# Shaping a nanobody against a Rikenellaceae peptidase-domain protein

The target, a Peptidase S24/S26A/S26B/S26C domain-containing protein from Rikenellaceae (possibly just one domain): MKRTVPNRMLFAETRDQLLAGREVVVRVLGQSMLPFFRSGSRITLRPLREGDLRRGHVVLGETDNGHFVVHRILTVGDERVTLLGDGNTVGTETIPRERIYGIVDCGRLHLWLAERWMRLRPLRRYPLAILRRICRK

The starting nanobody: QVQLQESGGGLVQAGGSLRLSCAASGTTSSIVAMGWYRQAPGKERELVAGILRSGKTMYADSVKSRFTISRDNAKNTVYLQMNSLKPEDTAVYYCAAYLRTDPYTEYWGQGTQVTVSS

The predicted pose of the binder on its target:
Amino acid sequence: MKRTVPNRMLFAETRDQLLAGREVVVRVLGQSMLPFFRSGSRITLRPLREGDLRRGHVVLGETDNGHFVVHRILTVGDERVTLLGDGNTVGTETIPRERIYGIVDCGRLHLWLAERWMRLRPLRRYPLAILRRICRK
Amino acid sequence: QVQLQESGGGLVQAGGSLRLSCAASGTTSSIVAMGWYRQAPGKERELVAGILRSGKTMYADSVKSRFTISRDNAKNTVYLQMNSLKPEDTAVYYCAAYLRTDPYTEYWGQGTQVTVSS
Repeated sequence: MKRTVPNRMLFAETRDQLLAGREVVVRVLGQSMLPFFRSGSRITLRPLREGDLRRGHVVLGETDNGHFVVHRILTVGDERVTLLGDGNTVGTETIPRERIYGIVDCGRLHLWLAERWMRLRPLRRYPLAILRRICRK
Repeated sequence: QVQLQESGGGLVQAGGSLRLSCAASGTTSSIVAMGWYRQAPGKERELVAGILRSGKTMYADSVKSRFTISRDNAKNTVYLQMNSLKPEDTAVYYCAAYLRTDPYTEYWGQGTQVTVSS
């Protein structure tokens, strides 16, 4: 039986592939990107291009302590980007821009819905509680 | 197919050392990363140390400076040198290897027990 891999080593390899200019398919693990990506979903990360670091985009980033996250950009500063998982109400990550390695292409409808979701941040705990129960194994 | 054979676990006094080995066989040319994970009773499995095909290494903060991962490419074997062992290091240690497929394919060893007594 194949086992789910803790994501740090795989994402370090993924980072290296993205920095080399290649797309990488990964699985979302856990519930931090509900409702838009369920645990086990396959997503395609591509290298960053100019203009990609914007509020609402979903990116792969590496924190200072070496943890990787695939989360949505909440704010973009001059040197740092703040991320928040769609399934979280607190617990942002603020990381240097140079530690953002890749992006998920999302359509305009997805980004519009994501903006509504971001604006409902304190209230989204209620639908998230329901979704976590439904998505339990 | 990749098969992983772990060895080197056992019982050791606090402050002691152990060296774990993980020999890979099969279609090993496709391996892009290998590493060691551990799982203590009642805890989630955690990365201890990893080595990428490029030679880059990574370590859990709790083992940095005490553990060293290395690779012998001729033998397709990865080693974990564990020094200054603490009772908190007691766990089953698993070797893992990863192949780049779509998505990644993972292979695991059977696990080897490491017990550190005070």

The site comprised a target helix from Arg8 to Gln17, the loop before it, and strands carrying Val24 to Arg27 and Arg42. The nanobody gathered Ala33, Tyr37, Met58 and Tyr98 around target Met9, laid CDR2 along the helix and reached the strands with CDR3.

Numbering is sequential along each chain, and residues belong to the nanobody unless assigned to the target. All structures and binding effects here were computed rather than measured, and may be mistaken.

## CDR3 and its neighbours

Step 1, E106N, brought a large predicted loss against the starting design, which remained the current lead. Glu106 in CDR3 had no stable target contact, yet with the neutral amide the nanobody could not be placed reliably. The contacts did not explain why.

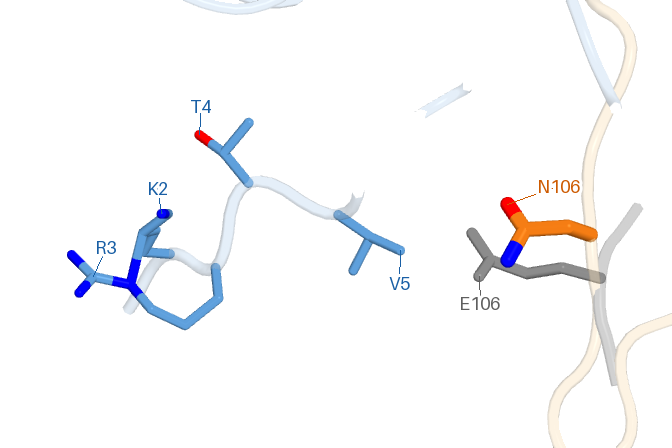
E106N near target Lys2 to Val5, with the old side chain gray, the new one orange and target residues blue. Only one of the repeated predictions is pictured each time, with dashes for its possible hydrogen bonds; only those that persist from model to model count as bonds in the text.

In step 2, E106S was predicted to be damaging, though less severely. Serine also made no lasting contact, and additions elsewhere, including a hydrogen bond from Arg100 to target Gln17, did not compensate.

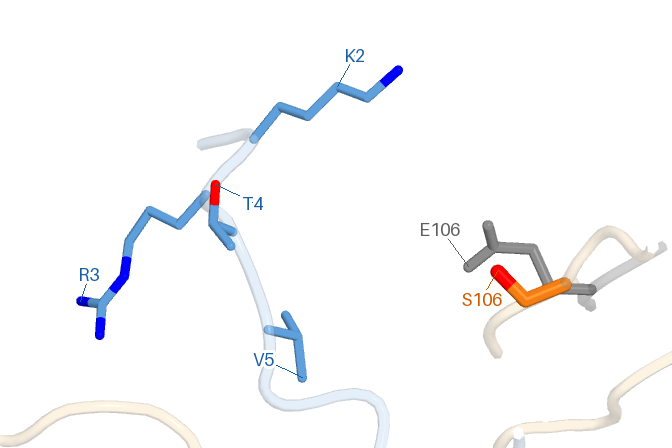
E106S near target Lys2 to Val5.

Y104L, in step 3, was predicted to be very damaging. Tyr104 in CDR3 had rested against target Leu10 and Glu13 and hydrogen-bonded to target Thr14. Leucine lacks both ring and hydroxyl, which may have mattered in this setting, and no dependable binding mode emerged.

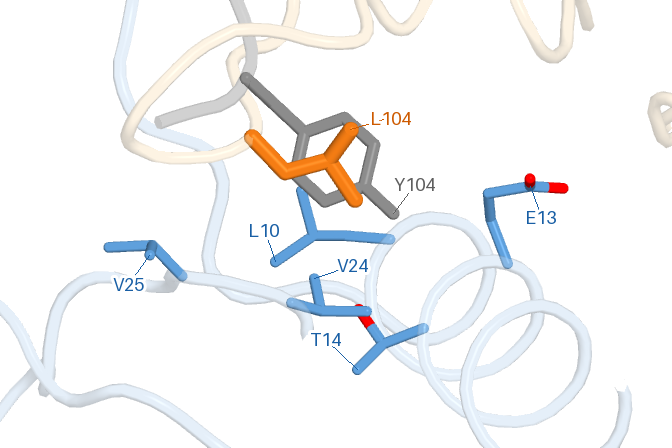
Y104L beside target Leu10, Glu13 and Thr14.

Step 4 combined M34F+L52Y+P103E, for a large predicted loss. Met34 had grazed target Met9, Leu52 had covered target Ala12 and Glu13, and Pro103 had leaned on target Arg27. The variant had no convincing placement, and the effects of the added rings and charge could not be separated.

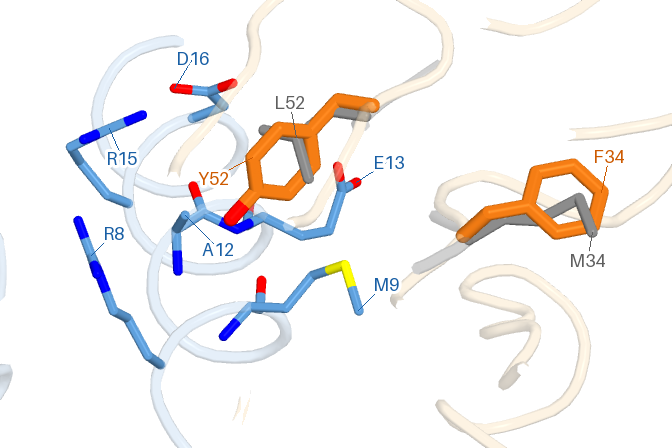
L52Y and M34F laid onto the earlier pose, near target Met9, Ala12 and Glu13.

## CDR2, CDR3 and the edges of the site

R53S, in step 5, was predicted to be advantageous and became the current lead. Arg53 in CDR2 had lacked a steady partner, whereas serine hydrogen-bonded to target Glu13 through both backbone and side chain. Its small size probably allowed the close approach. Leu52 gave up its contact with that glutamate, while Pro103 spread onto target Val25, Val26 and Arg42.

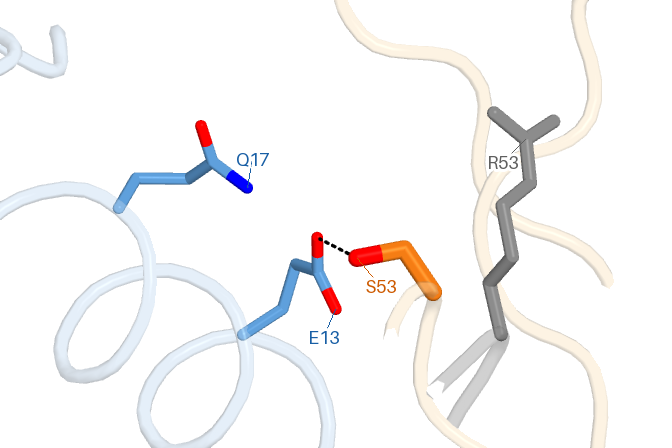
R53S beside target Glu13 and Gln17.

Step 6 tried I51Y+R100Y+E106W and gave a predicted loss. Position 51 still only brushed target Met9, but Tyr100 settled against target Gln17. Trp106 covered target Val5, Pro6 and Leu10 and hydrogen-bonded to the backbone of target Thr4. Meanwhile Pro103 let go of target Val26 and Arg27, so the new contacts may have come at the expense of strand packing.

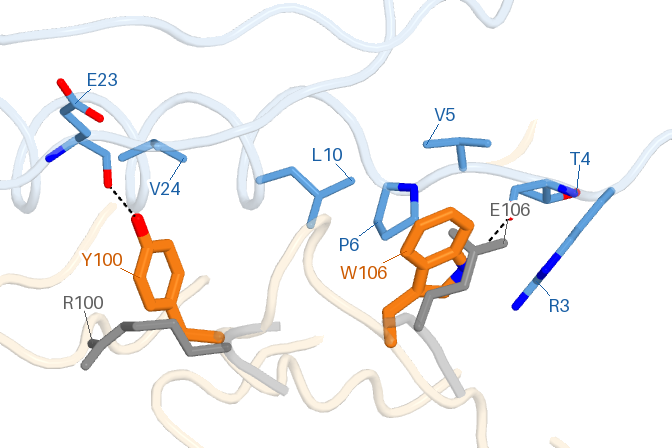
E106W and R100Y with target Thr4, Val5, Pro6, Leu10 and Val24.

A33R+K56A+E106W, in step 7, was predicted to be highly damaging, leaving no reliable model of the complex. It put a long, charged side chain beside target Met9 and removed the salt bridge from Lys56 to target Asp16. Either could have hurt, but neither was tested alone.

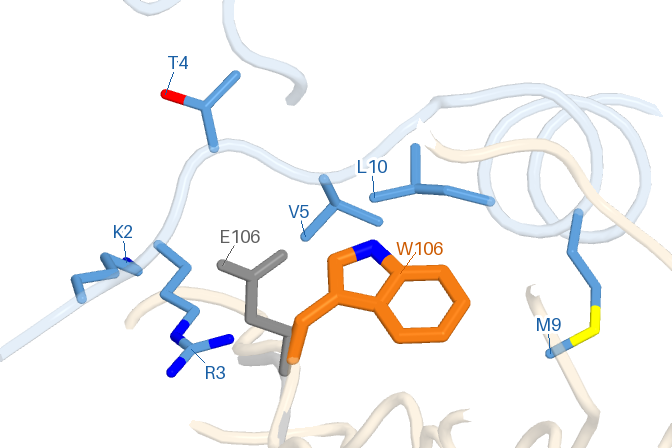
E106W laid onto the earlier pose, near target Arg3, Val5 and Leu10.

In step 8, D102Y was predicted to be tolerated, with essentially no change, and was not carried forward. Tyrosine lay against target Val25 just as aspartate had, suggesting that this CDR3 contact did not need a negative charge.

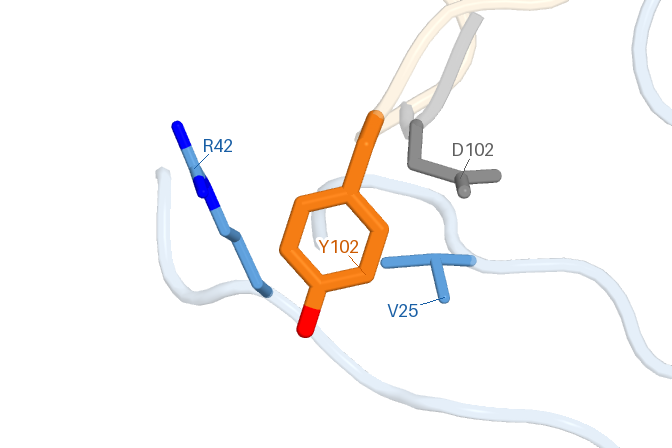
D102Y beside target Val25 and Arg42.

Step 9, K56D+R100L+P103W, produced a large predicted loss, and the nanobody bound differently in the model. Asp56 paired with target Arg116, Leu100 found no partner, and Trp103 lay on target Pro35, Phe36, Leu113 and Trp117. Reversing the charge facing target Asp16 and replacing the compact proline plausibly disfavored the original site.

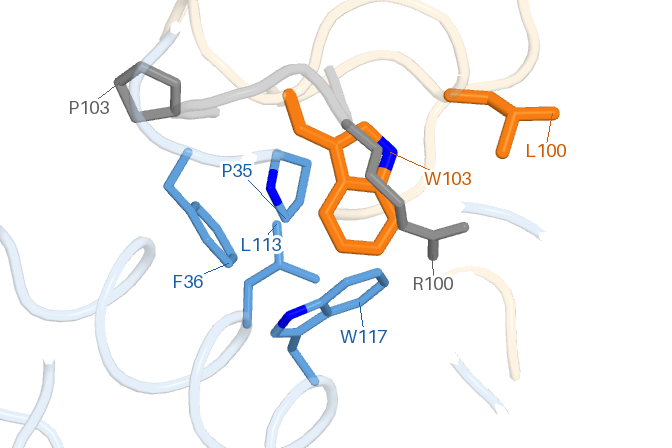
P103W and R100L, with the old binder laid onto the new pose, near target Pro35, Phe36, Leu113 and Trp117.

## The helix face around target Met9 and Ala12

L52F, in step 10, was predicted to be strongly damaging. Leu52 had sat against target Ala12, and phenylalanine left the placement uncertain. As with the earlier tyrosine, a rigid ring may have been too bulky so near the helix.

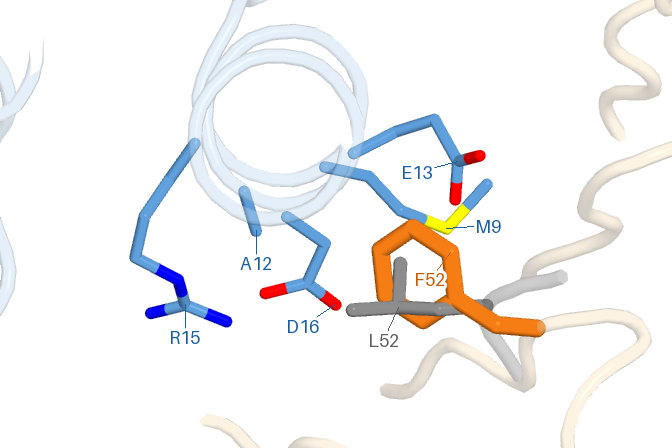
L52F laid onto the earlier pose, near target Ala12 and Glu13.

Step 11, M58Q, also meant a large predicted loss. Met58 in CDR2 had nestled against target Met9 and Ala12, while glutamine only skimmed them and the neighbouring arginines. The side chains are similar in length, so the polar amide was probably a poor match for this greasy patch.

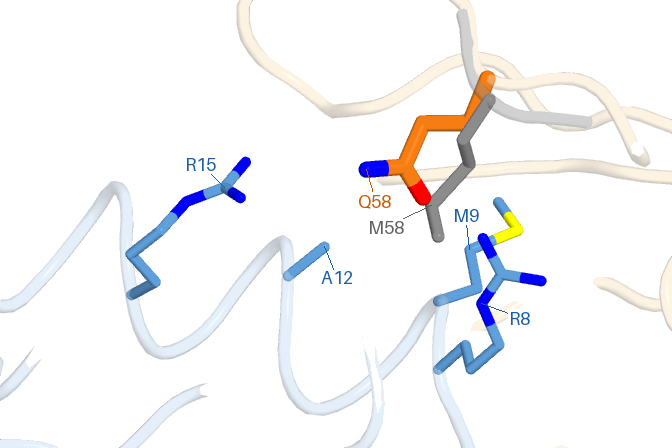
M58Q beside target Arg8, Met9, Ala12 and Arg15.

For G35L, in step 12, the predicted loss was again large, with no trustworthy placement. Gly35 had lain at the edge of target Met9, and a branched side chain may have taken space that the methionine needed.

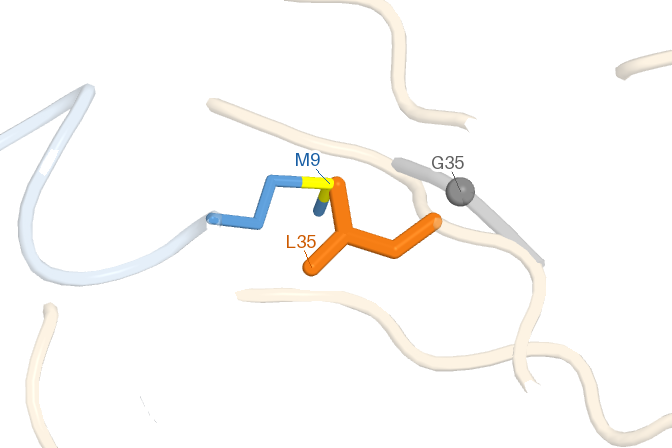
G35L laid onto the earlier pose, near target Met9.

M58Y, in step 13, was predicted to be very damaging too. No reliable arrangement replaced the packing of Met58 on target Met9 and Ala12. Together with the glutamine result, this suggested a preference for a side chain both flexible and nonpolar.

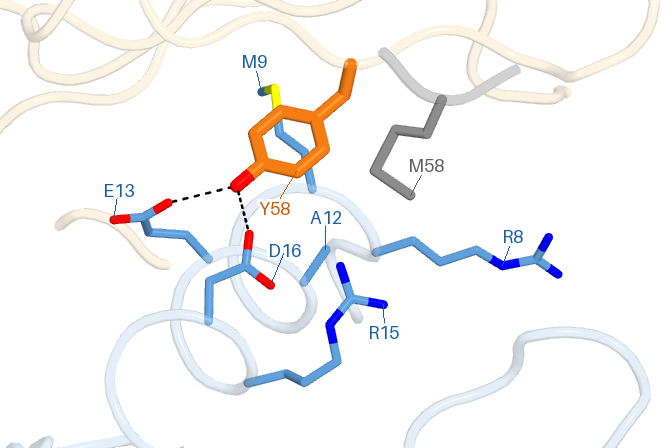
M58Y beside target Arg8, Met9 and Ala12.

Step 14 joined A33V+G35M+E106Q, for a predicted loss. Light contacts became firmer: Val33 pressed on target Met9 and Glu13, Met35 on target Met9, and Gln106 on target Val5. However, the nanobody shifted. Tyr104 reached target Val26 and Arg27, but Tyr98 lost target Met9, and Asp102 and Pro103 lost target Val25. The extra bulk seemed to displace existing packing.

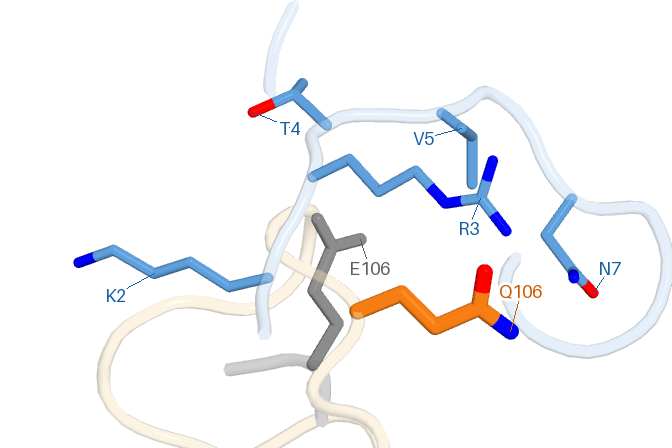
E106Q near target Arg3, Val5 and Asn7.

## Between the helix and the strands

K56R+T57I+Y104L, in step 15, was predicted to be advantageous and became the current lead. Arg56 kept the salt bridge to target Asp16, still near the like charge of target Arg15, and Ile57 made no stable contact. Leu104 retained the tyrosine's packing on target Leu10 and Val24, adding contact with target Glu13 and a backbone-to-backbone hydrogen bond with target Val25. Ser54 gained a hydrogen bond to target Asp16, and Leu52 regained target Glu13.

Y104L alone had been a large predicted loss in step 3, so its effect apparently depended on Ser53 or the accompanying replacements. None of the three could be credited individually.

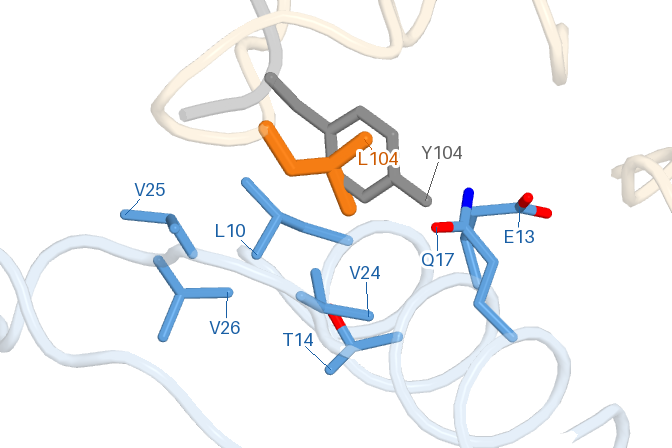
Y104L among target Leu10, Glu13, Val24 and Val25.

Step 16, R100K+P103Y+L104F, came with a large predicted loss. Lys100 stayed on target Gln17, and Phe104 kept the leucine's contacts while adding target Thr14. Tyr103 hydrogen-bonded to target Arg42 but lacked the proline's packing on target Val26 and Arg27, and Asp102 slipped off target Val25. A poorer fit along the strand was a possible cause.

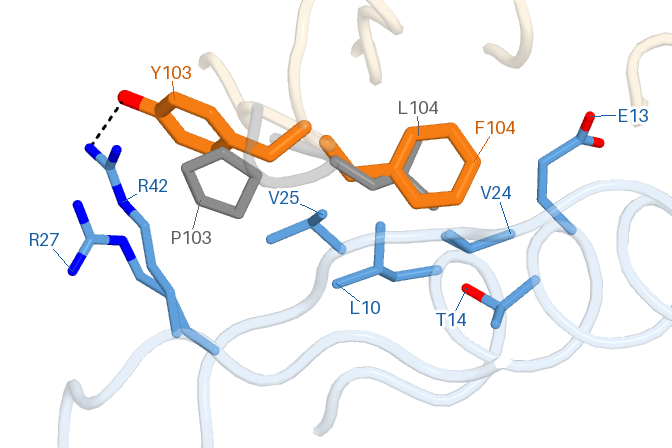
L104F and P103Y with target Leu10, Thr14, Val25, Arg27 and Arg42.

In step 17, Y98V delivered a predicted gain and became the current lead. Valine in this CDR3 position touched target Met9 and Leu10, as tyrosine had. Although Leu104 lost target Glu13, Ala33 and Glu106 now packed against target Met9, and framework Arg45 against target Val5. The smaller side chain probably let its neighbours close in.

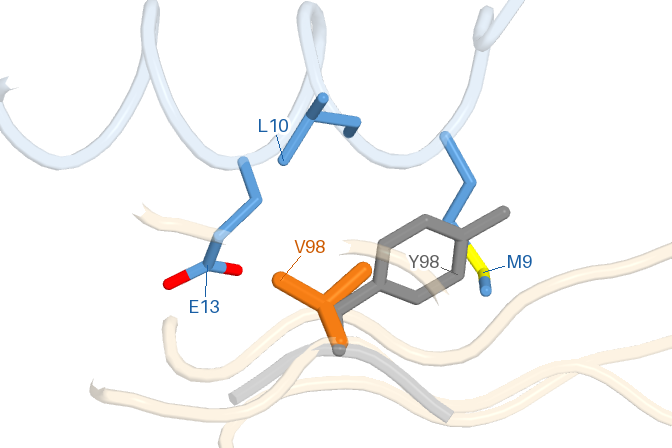
Y98V beside target Met9, Leu10 and Glu13.

## What this target wants from a binder

The best design carried R53S+K56R+T57I+Y98V+Y104L, with a confidently modelled interface and a large predicted gain over the start.

Its sequence: QVQLQESGGGLVQAGGSLRLSCAASGTTSSIVAMGWYRQAPGKERELVAGILSSGRIMYADSVKSRFTISRDNAKNTVYLQMNSLKPEDTAVYYCAAVLRTDPLTEYWGQGTQVTVSS

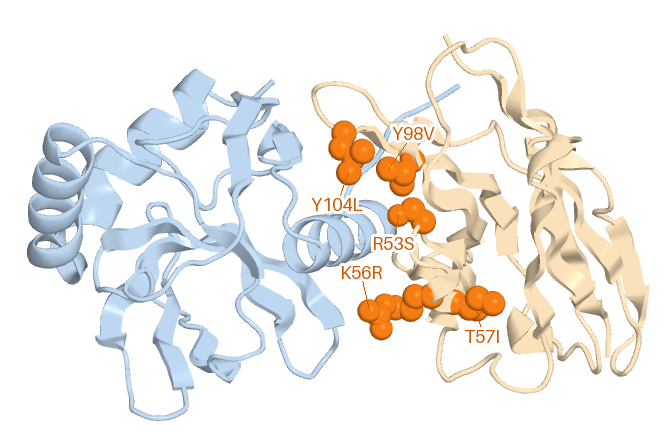
The final complex, with the target pale blue, the binder pale orange and side chains that differ from the start as orange spheres.

The predictions favored a snug, largely nonpolar surface around target Met9, Leu10 and Ala12. Small residues at 33 and 35, Val98, Leu52 and flexible Met58 supplied it, supported by framework Tyr37 and Leu47. Further along the helix, they favored small hydrogen-bonding residues, Ser53 for target Glu13 and Ser54 for target Asp16, with a positive charge at 56.

At the strands, the preference was for Pro103 along target Val25 to Arg27 and, in this background, Leu104 between target Leu10 and Val24. Position 102 accepted aspartate or tyrosine. Glu106, which ended up hydrogen-bonded to target Asn7, was best left alone.

The predictions argued against rings at 52 or 58, an amide at 58 and added bulk at 35. Every combination that replaced Pro103 or removed the positive charge at 56 was also a predicted loss, though those replacements were never isolated. Overall, they favored side chains that let the helix and strand contacts form together.